A tryptophan near the end of the chain, flanked in space by a phenylalanine and a tyrosine, marks the binding site on RimM, a ribosome maturation factor from Neisseriaceae. The binder is an 80-residue minibinder with two helices joined by a loop. All structures and effects here come from computational prediction rather than measurement, and real binding may differ.

Target sequence: MSDTQNWVGMGYIKGAFGVKGWVKVQASTEYADSLLDYPTWRLVKGKDVQIAEVEFGKVAGDELQVKFTHINDRDAAALMRGYTIEVSRDEFAETEEDEFYWADLVGMQVVNRENIALGEVAKLMETGAHDVLIVCGEHGEKLIPFVSHFVDDVNKETRVITVDWGLDY

Starting binder: GFNFSEEELEEIIEFFMEMFEIIRRYRKEIAKWLIRNRGSDDPEEYRYMRELYEYLKELHKEMIKMYQEAVRMLMEVRNQ

Here is the predicted structure of the unmutated complex.
Amino acid sequence: MSDTQNWVGMGYIKGAFGVKGWVKVQASTEYADSLLDYPTWRLVKGKDVQIAEVEFGKVAGDELQVKFTHINDRDAAALMRGYTIEVSRDEFAETEEDEFYWADLVGMQVVNRENIALGEVAKLMETGAHDVLIVCGEHGEKLIPFVSHFVDDVNKETRVITVDWGLDY
Amino acid sequence: GFNFSEEELEEIIEFFMEMFEIIRRYRKEIAKWLIRNRGSDDPEEYRYMRELYEYLKELHKEMIKMYQEAVRMLMEVRNQ
């Protein structure tokens, strides 16, 4: 049962982007970056309602490019055109984090939500409460807390860490 | 800057981590409110909330810069 007080409209899907299952999203223009803070979206089109998990997102001007976990080709992505996007007021539920060895993280590429490469993990540092990724690249040294607040995904197969981190930080 | 001890820097870094969570939580709630109230009959309240959202976004960015400086200082203290 859907309660409109528990769900907030935050944009709509414009259509497919590319051939690998990405979609173009028009978020509320003032707050596009905040939509990627919600890993689970409720997608609504008429009577059709589905829950989707966001795997990746990129900011492209005033729109977003988004990859859902279950949509992997252009035909499937094209069917998503016209869905409105809602997020739950209860989105602050805690999630379990995976364990990562420092040796596995060193040398991984770090990219932000705008698909800008921030560099490679040169080393890690412990601060007592959390680890810090020391990322070195063409844009200088970035000292990124290794916590879910800032780290969206760690892909051991592609050796890419995706972070919520601005280039000018 | 000043000569902070290792323990003081660790406390400063923890403070920033706590503030990041608080700022993110408020920004999310304000963003939800702004989307829900787009086209509101109370344009002064809407403008206030929009300005608050942008203020918190800038504050978060400045605190991230300060966080990084605190981490750099901790690295330097530990290397001495």

Each mutant is compared with the reference, the best design up to that point.

## Positions 55, 67 and 78

What happens when the binder's second helix takes three edits: tyrosine 55 to phenylalanine, tyrosine 67 to tryptophan and arginine 78 to glutamine?

The mutant is disfavored by the calculation. Trp67 lies against more of the target, including Val132, Leu143 and Trp165, but lacks the tyrosine's hydrogen bond to His130. Gln78 gives up the arginine's hydrogen bond to the backbone of the target's Glu126, and position 55 has no consistent contact either way. Both lost bonds could contribute.

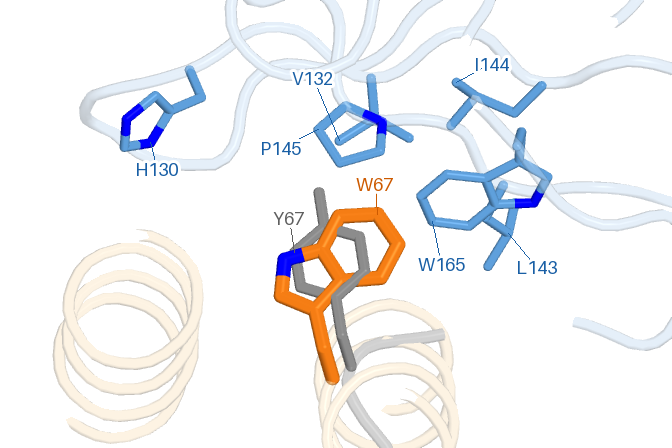
Tyrosine 67 to tryptophan near the target's His130, Leu143 and Trp165, with the old side chain gray, the new one orange and target residues blue. Dashes in these pictures mark polar contacts in a single prediction; the text counts only contacts that most of the models share.

## Position 64

How does the binder fare with isoleucine 64 to phenylalanine, in the second helix?

This edit is predicted to diminish binding sharply. Ile64 nestles against the target's Phe150, Trp165 and Tyr169, whereas the mutant cannot be placed reliably. A rigid ring is probably too bulky for the space among these aromatics.

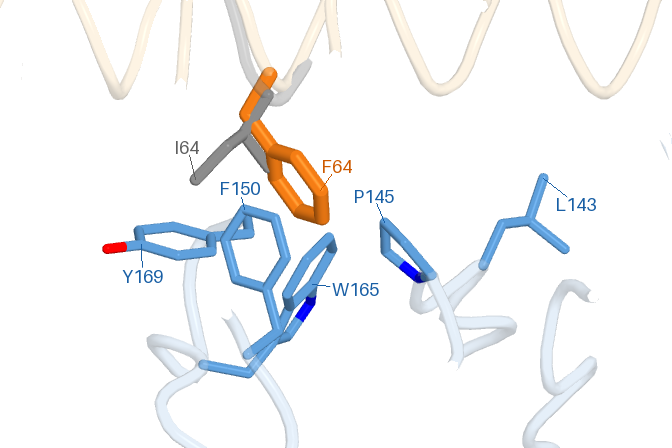
Isoleucine 64 to phenylalanine, laid onto the earlier pose, with the target's Phe150, Trp165 and Tyr169.

## Position 24

What does arginine 24 to histidine do in the binder's first helix?

It is predicted to be beneficial, and the mutant becomes the reference. Arg24 forms a salt bridge with the target's Asp164 and a hydrogen bond to the backbone of His149, while His24 simply rests against His149. A compact ring may suit this spot, though the contacts alone do not explain the gain.

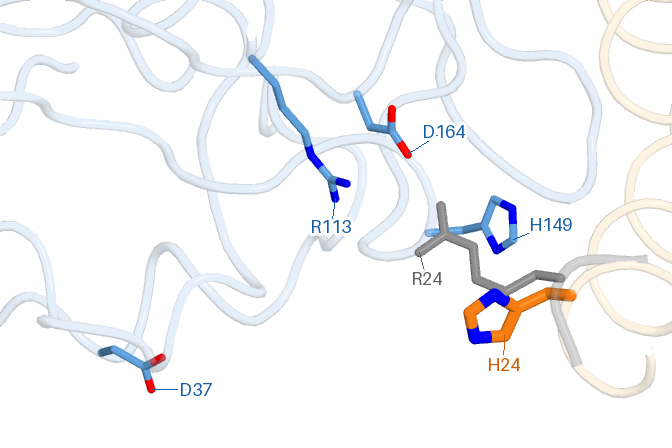
Arginine 24 to histidine, with the target's His149 and Asp164.

## Position 13

Does isoleucine 13 to leucine, also in the first helix, make a difference?

The edit is predicted to be neutral, so Ile13 stays. Both side chains touch the target's Thr127, and being equally large and nonpolar, they seem interchangeable here.

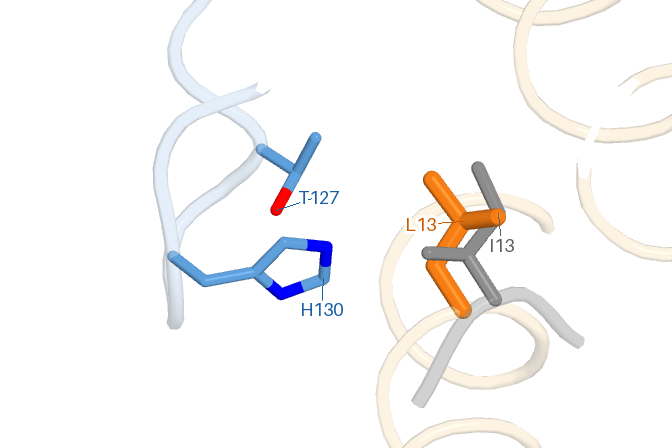
Isoleucine 13 to leucine, with the target's Thr127 and His130.

## Positions 14, 65 and 67

What comes of combining glutamate 14 to lysine, lysine 65 to arginine and tyrosine 67 to lysine?

The calculation strongly disfavors this mutant and finds no dependable binding arrangement. In the reference, Glu14 in the first helix and Lys65 in the second only graze the target, while Tyr67 hydrogen-bonds to its His130 and leans on its Pro145. Trading that ring for a flexible, charged chain is the likeliest cause, although the edits are not separated.

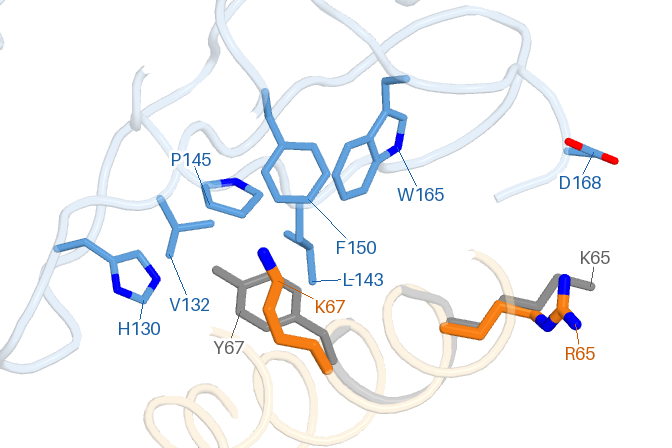
Tyrosine 67 to lysine and lysine 65 to arginine, laid onto the earlier pose, with the target's His130, Pro145 and Asp168.

## Position 67

What is the effect of tyrosine 67 to tryptophan by itself?

It is predicted to be deleterious. The larger ring again reaches the target's Val132, Leu143, Ile144 and Trp165 and forfeits the bond to His130. The binder also shifts, its Gln68 no longer lying against the target's Leu143 and its Arg72 losing a salt bridge to Glu141. The extra nonpolar contact apparently does not make up for the disturbed fit.

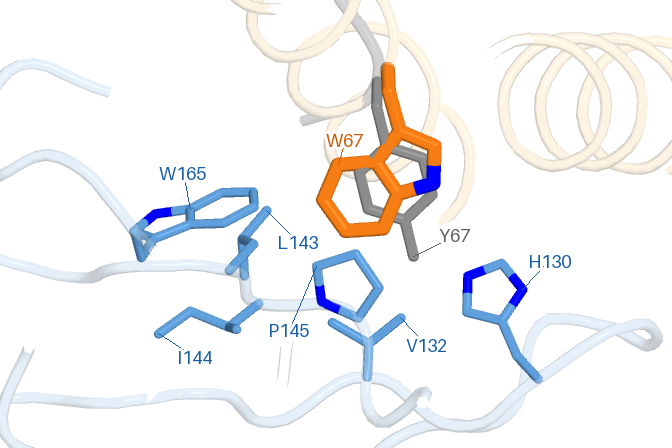
Tyrosine 67 to tryptophan, with the old binder laid onto the new pose, near the target's His130, Leu143 and Trp165.

## Positions 10, 32 and 38

How do glutamate 10 to leucine and lysine 32 to arginine in the first helix work with arginine 38 to phenylalanine in the loop?

Together they are predicted to boost binding, and all three enter the reference. Leu10 settles on the target's Thr127, which the glutamate only brushed and which the binder's Ile13 now leaves. Arg32 meets the target's Asp37, and Phe38 lies against its Trp22 and Phe56, where neither predecessor had a lasting contact. An aromatic ring is a natural partner for that pair, but no single edit can be credited.

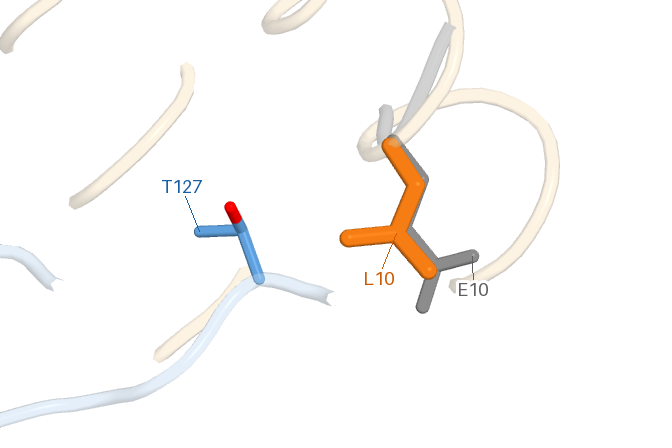
Glutamate 10 to leucine, with the old binder laid onto the new pose, beside the target's Thr127.

## Position 33

What follows from tryptophan 33 to phenylalanine in the first helix?

The mutant is favored by the calculation and takes over as the reference. Neither ring touches the target consistently, yet the binder's Phe20, Glu21 and His24 all gain contact with the target's Phe92. The effect seems indirect, perhaps a change in how the helix sits.

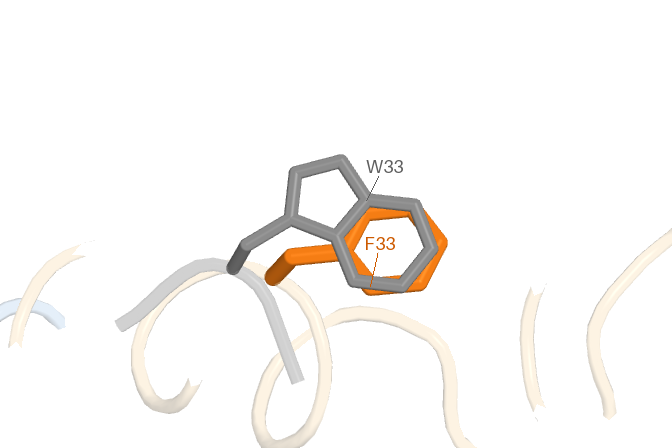
Tryptophan 33 to phenylalanine, with no target residue close enough to be drawn.

## Position 61

Does lysine 61 to arginine, in the second helix, change anything?

The predicted effect is negligible, and Lys61 is kept. Arginine still lies along the target's Tyr169 but lacks the lysine's salt bridge to Asp168, which suggests that this charge pair contributes little.

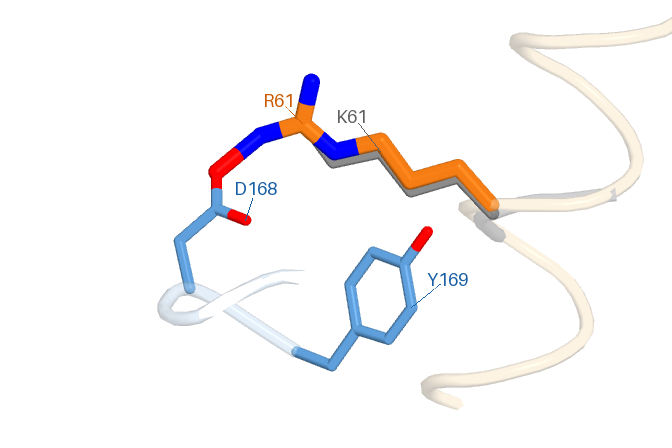
Lysine 61 to arginine, with the target's Asp168 and Tyr169.

## Position 35

How does the calculation treat isoleucine 35 to threonine, near the end of the first helix?

It disfavors the edit. In the current reference, Ile35 sits among the target's Leu36, Pro39, Val54 and Phe56, and its backbone hydrogen-bonds to that of Gly57. Thr35 holds none of these, and the helix also loses touch with the target's Phe92. A smaller, more polar side chain probably cannot anchor the helix on this greasy patch.

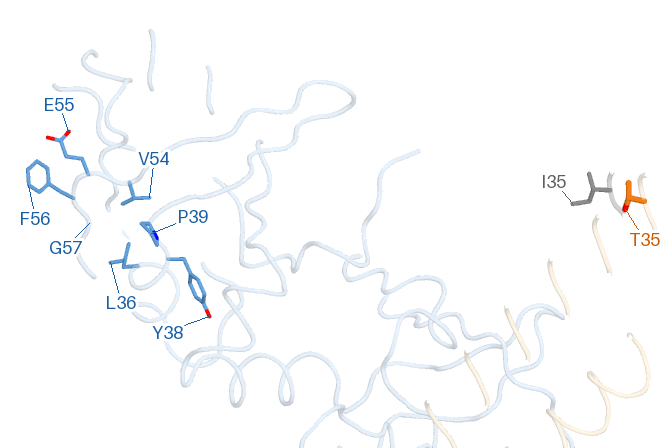
Isoleucine 35 to threonine, with the target's Leu36, Pro39, Val54, Phe56 and Gly57.

## Positions 64, 67 and 68

What if the second helix carries isoleucine 64 to lysine, tyrosine 67 to histidine and glutamine 68 to arginine?

Predicted binding is greatly diminished. Lys64 keeps the isoleucine's aromatic neighbors and adds a hydrogen bond to the target's Tyr169, but it brings a charge into a largely nonpolar site. His67 retains the target's Pro145 without bonding to His130. Arg68 hardly engages, whereas Gln68 bonds to the backbone of the target's Leu143 and rests on Trp165. Any of these changes could be costly.

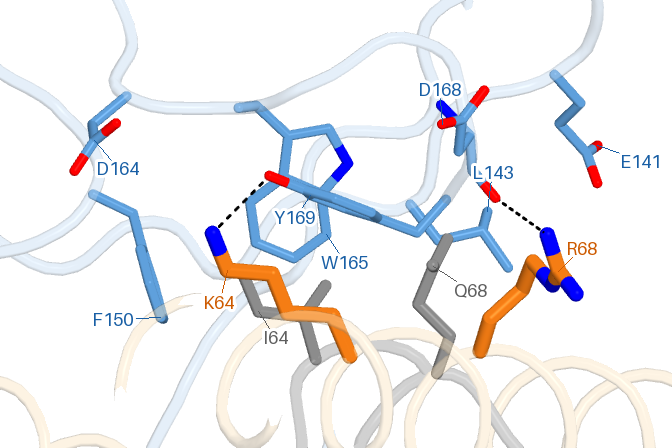
Isoleucine 64 to lysine and glutamine 68 to arginine, with the target's Leu143, Phe150, Trp165 and Tyr169.

## Position 78

What does arginine 78 to serine do at the end of the second helix?

The change is predicted to be deleterious. Arg78 reaches the backbone of the target's Glu126, while serine only skims Met125, presumably too short to make that hydrogen bond. Far away, the binder's Ile35 also loses its contacts with the target's Phe56 and Gly57.

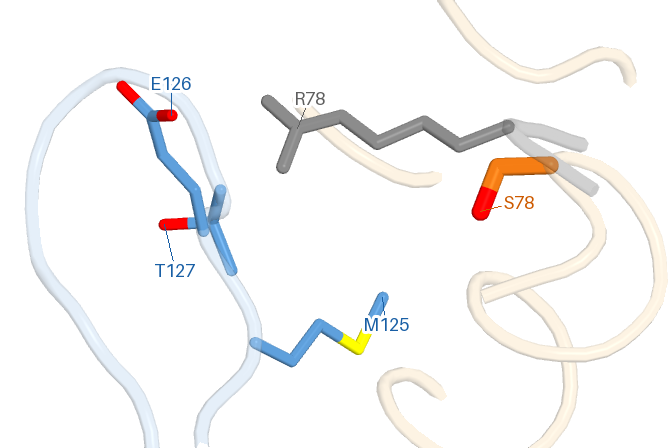
Arginine 78 to serine, with the target's Met125, Glu126 and Thr127.

## Positions 65, 67 and 68

How does a mutant with lysine 65 to glutamine, tyrosine 67 to arginine and glutamine 68 to glutamate perform?

It is heavily disfavored by the calculation, with no trustworthy placement on the target. In the reference, these second-helix residues meet the target's Tyr169, His130 and Leu143, respectively. Arginine removes the ring at 67, and glutamate cannot donate a hydrogen bond as glutamine does. Either may matter, but their shares are unknown.

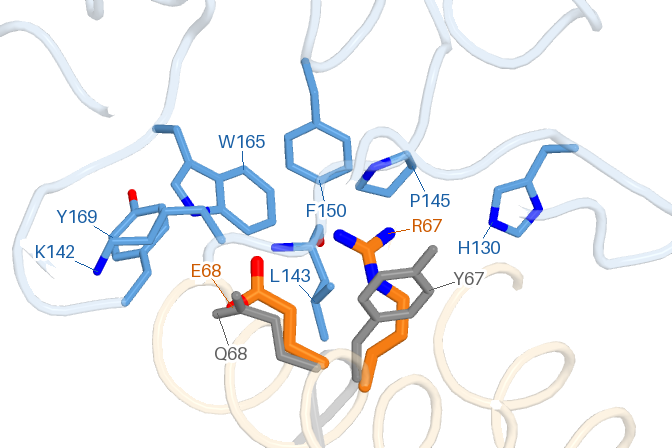
Glutamine 68 to glutamate and tyrosine 67 to arginine, laid onto the earlier pose, with the target's His130, Leu143 and Pro145.

## Position 36

What is expected from arginine 36 to tyrosine, at the end of the first helix?

The edit is predicted to be roughly neutral, and the reference keeps Arg36. The arginine forms salt bridges with the target's Asp33 and Asp37. Tyrosine instead hydrogen-bonds to Asp37 and lies against it and Leu36. This may offset both the lost charge pairs and the binder's Ile35 slipping away from the target's Phe56 and Gly57.

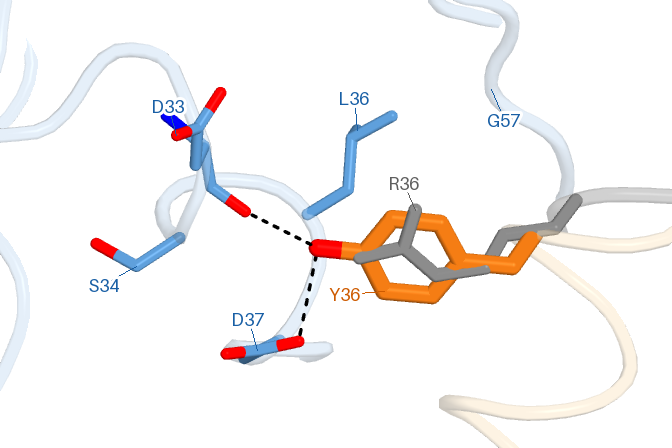
Arginine 36 to tyrosine, with the target's Asp33, Leu36 and Asp37.

## Position 35 again

What about isoleucine 35 to glutamine?

This mutant is predicted to diminish binding. Like threonine, glutamine finds no stable contact on the patch around the target's Leu36 and Val54, and the first helix again lets go of the target's Phe92. Since a longer polar residue also fares poorly, nonpolar character seems to matter beyond size alone.

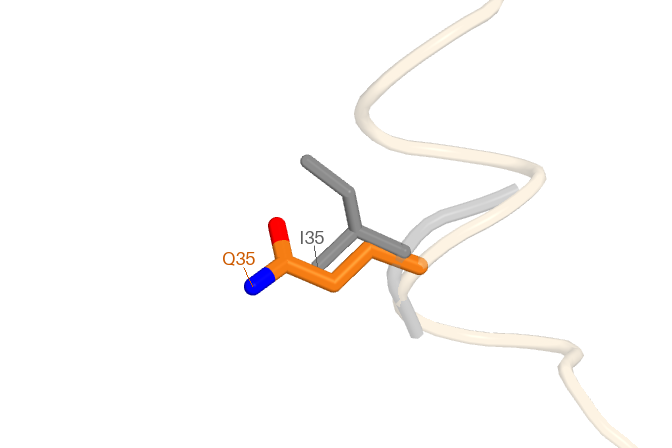
Isoleucine 35 to glutamine, with the old binder laid onto the new pose and no target residue close enough to be drawn.

## Positions 32, 64 and 78

What results from arginine 32 to isoleucine, isoleucine 64 to lysine and arginine 78 to phenylalanine?

The combination is predicted to be highly deleterious. Ile32 loses the arginine's contact with the target's Asp37, and Phe78 touches Met125 in place of bonding to Glu126. Lys64 stays against the target's Phe150 and Trp165 and bonds to the backbone of Asp164, but leaves Tyr169. Both mutants with Lys64 fall far behind, which points to a misplaced charge without isolating it.

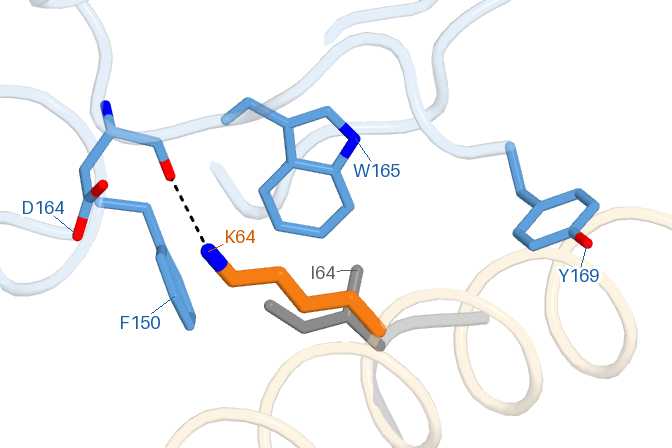
Isoleucine 64 to lysine, with the target's Phe150, Asp164, Trp165 and Tyr169.

## Positions 35, 36 and 74

How does the binder respond to isoleucine 35 to serine, arginine 36 to methionine and leucine 74 to phenylalanine?

The calculation disfavors this mutant. Ser35 and Met36 both disengage, leaving the target's nonpolar patch and nearby aspartates. In the second helix, Phe74 keeps the leucine's contact with the target's Met125 and adds Thr127. The result matches the other polar replacements of Ile35, though the accompanying edits may contribute.

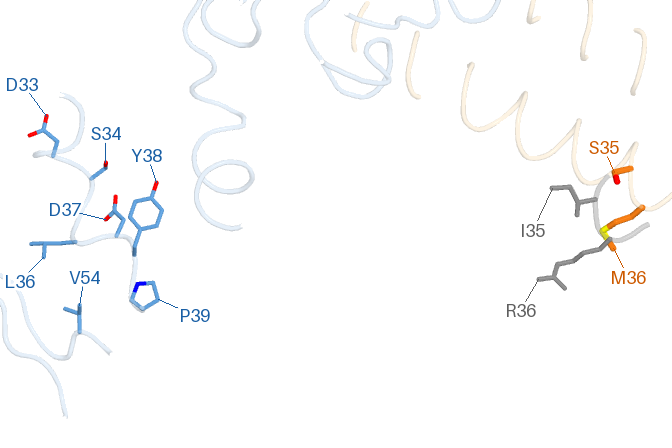
Isoleucine 35 to serine and arginine 36 to methionine, with the target's Asp33, Leu36, Asp37 and Val54.

## What the predictions favor

The best design carries arginine 24 to histidine, glutamate 10 to leucine, lysine 32 to arginine, arginine 38 to phenylalanine and tryptophan 33 to phenylalanine. The calculation favors it strongly over the start and models its interface with confidence.

Final binder: GFNFSEEELLEIIEFFMEMFEIIHRYRKEIARFLIRNFGSDDPEEYRYMRELYEYLKELHKEMIKMYQEAVRMLMEVRNQ

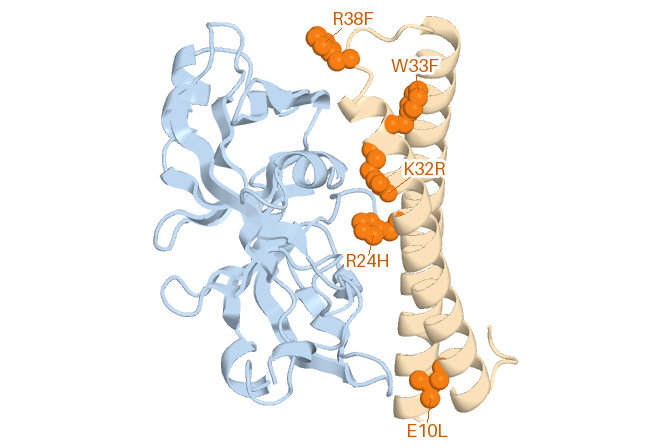
The final complex, with the target pale blue, the binder pale orange and side chains that differ from the start as orange spheres.

On the binder's second helix, the predictions favor a compact nonpolar residue, isoleucine, at 64 against the target's Phe150, Trp165 and Tyr169. They favor tyrosine at 67 to pair with the target's His130, and a long hydrogen-bond donor, arginine, at 78 to reach the backbone of Glu126. Gln68, which bonds to the target's Leu143, also looks worth keeping, though it is only changed alongside other residues.

On the first helix and loop, they favor isoleucine at 35 for the patch around the target's Leu36 and Val54, histidine at 24 beside the target's His149, and phenylalanine at 33, away from the interface. Leu10, Arg32 and Phe38 are supported as a group. There is some freedom at 13 (isoleucine or leucine), 36 (arginine or tyrosine) and 61 (lysine or arginine).

The predictions argue against larger rings at 64 and 67, polar residues at 35 and a short side chain at 78. On the evidence of combined edits only, they also discourage positive charges at 64 and 67.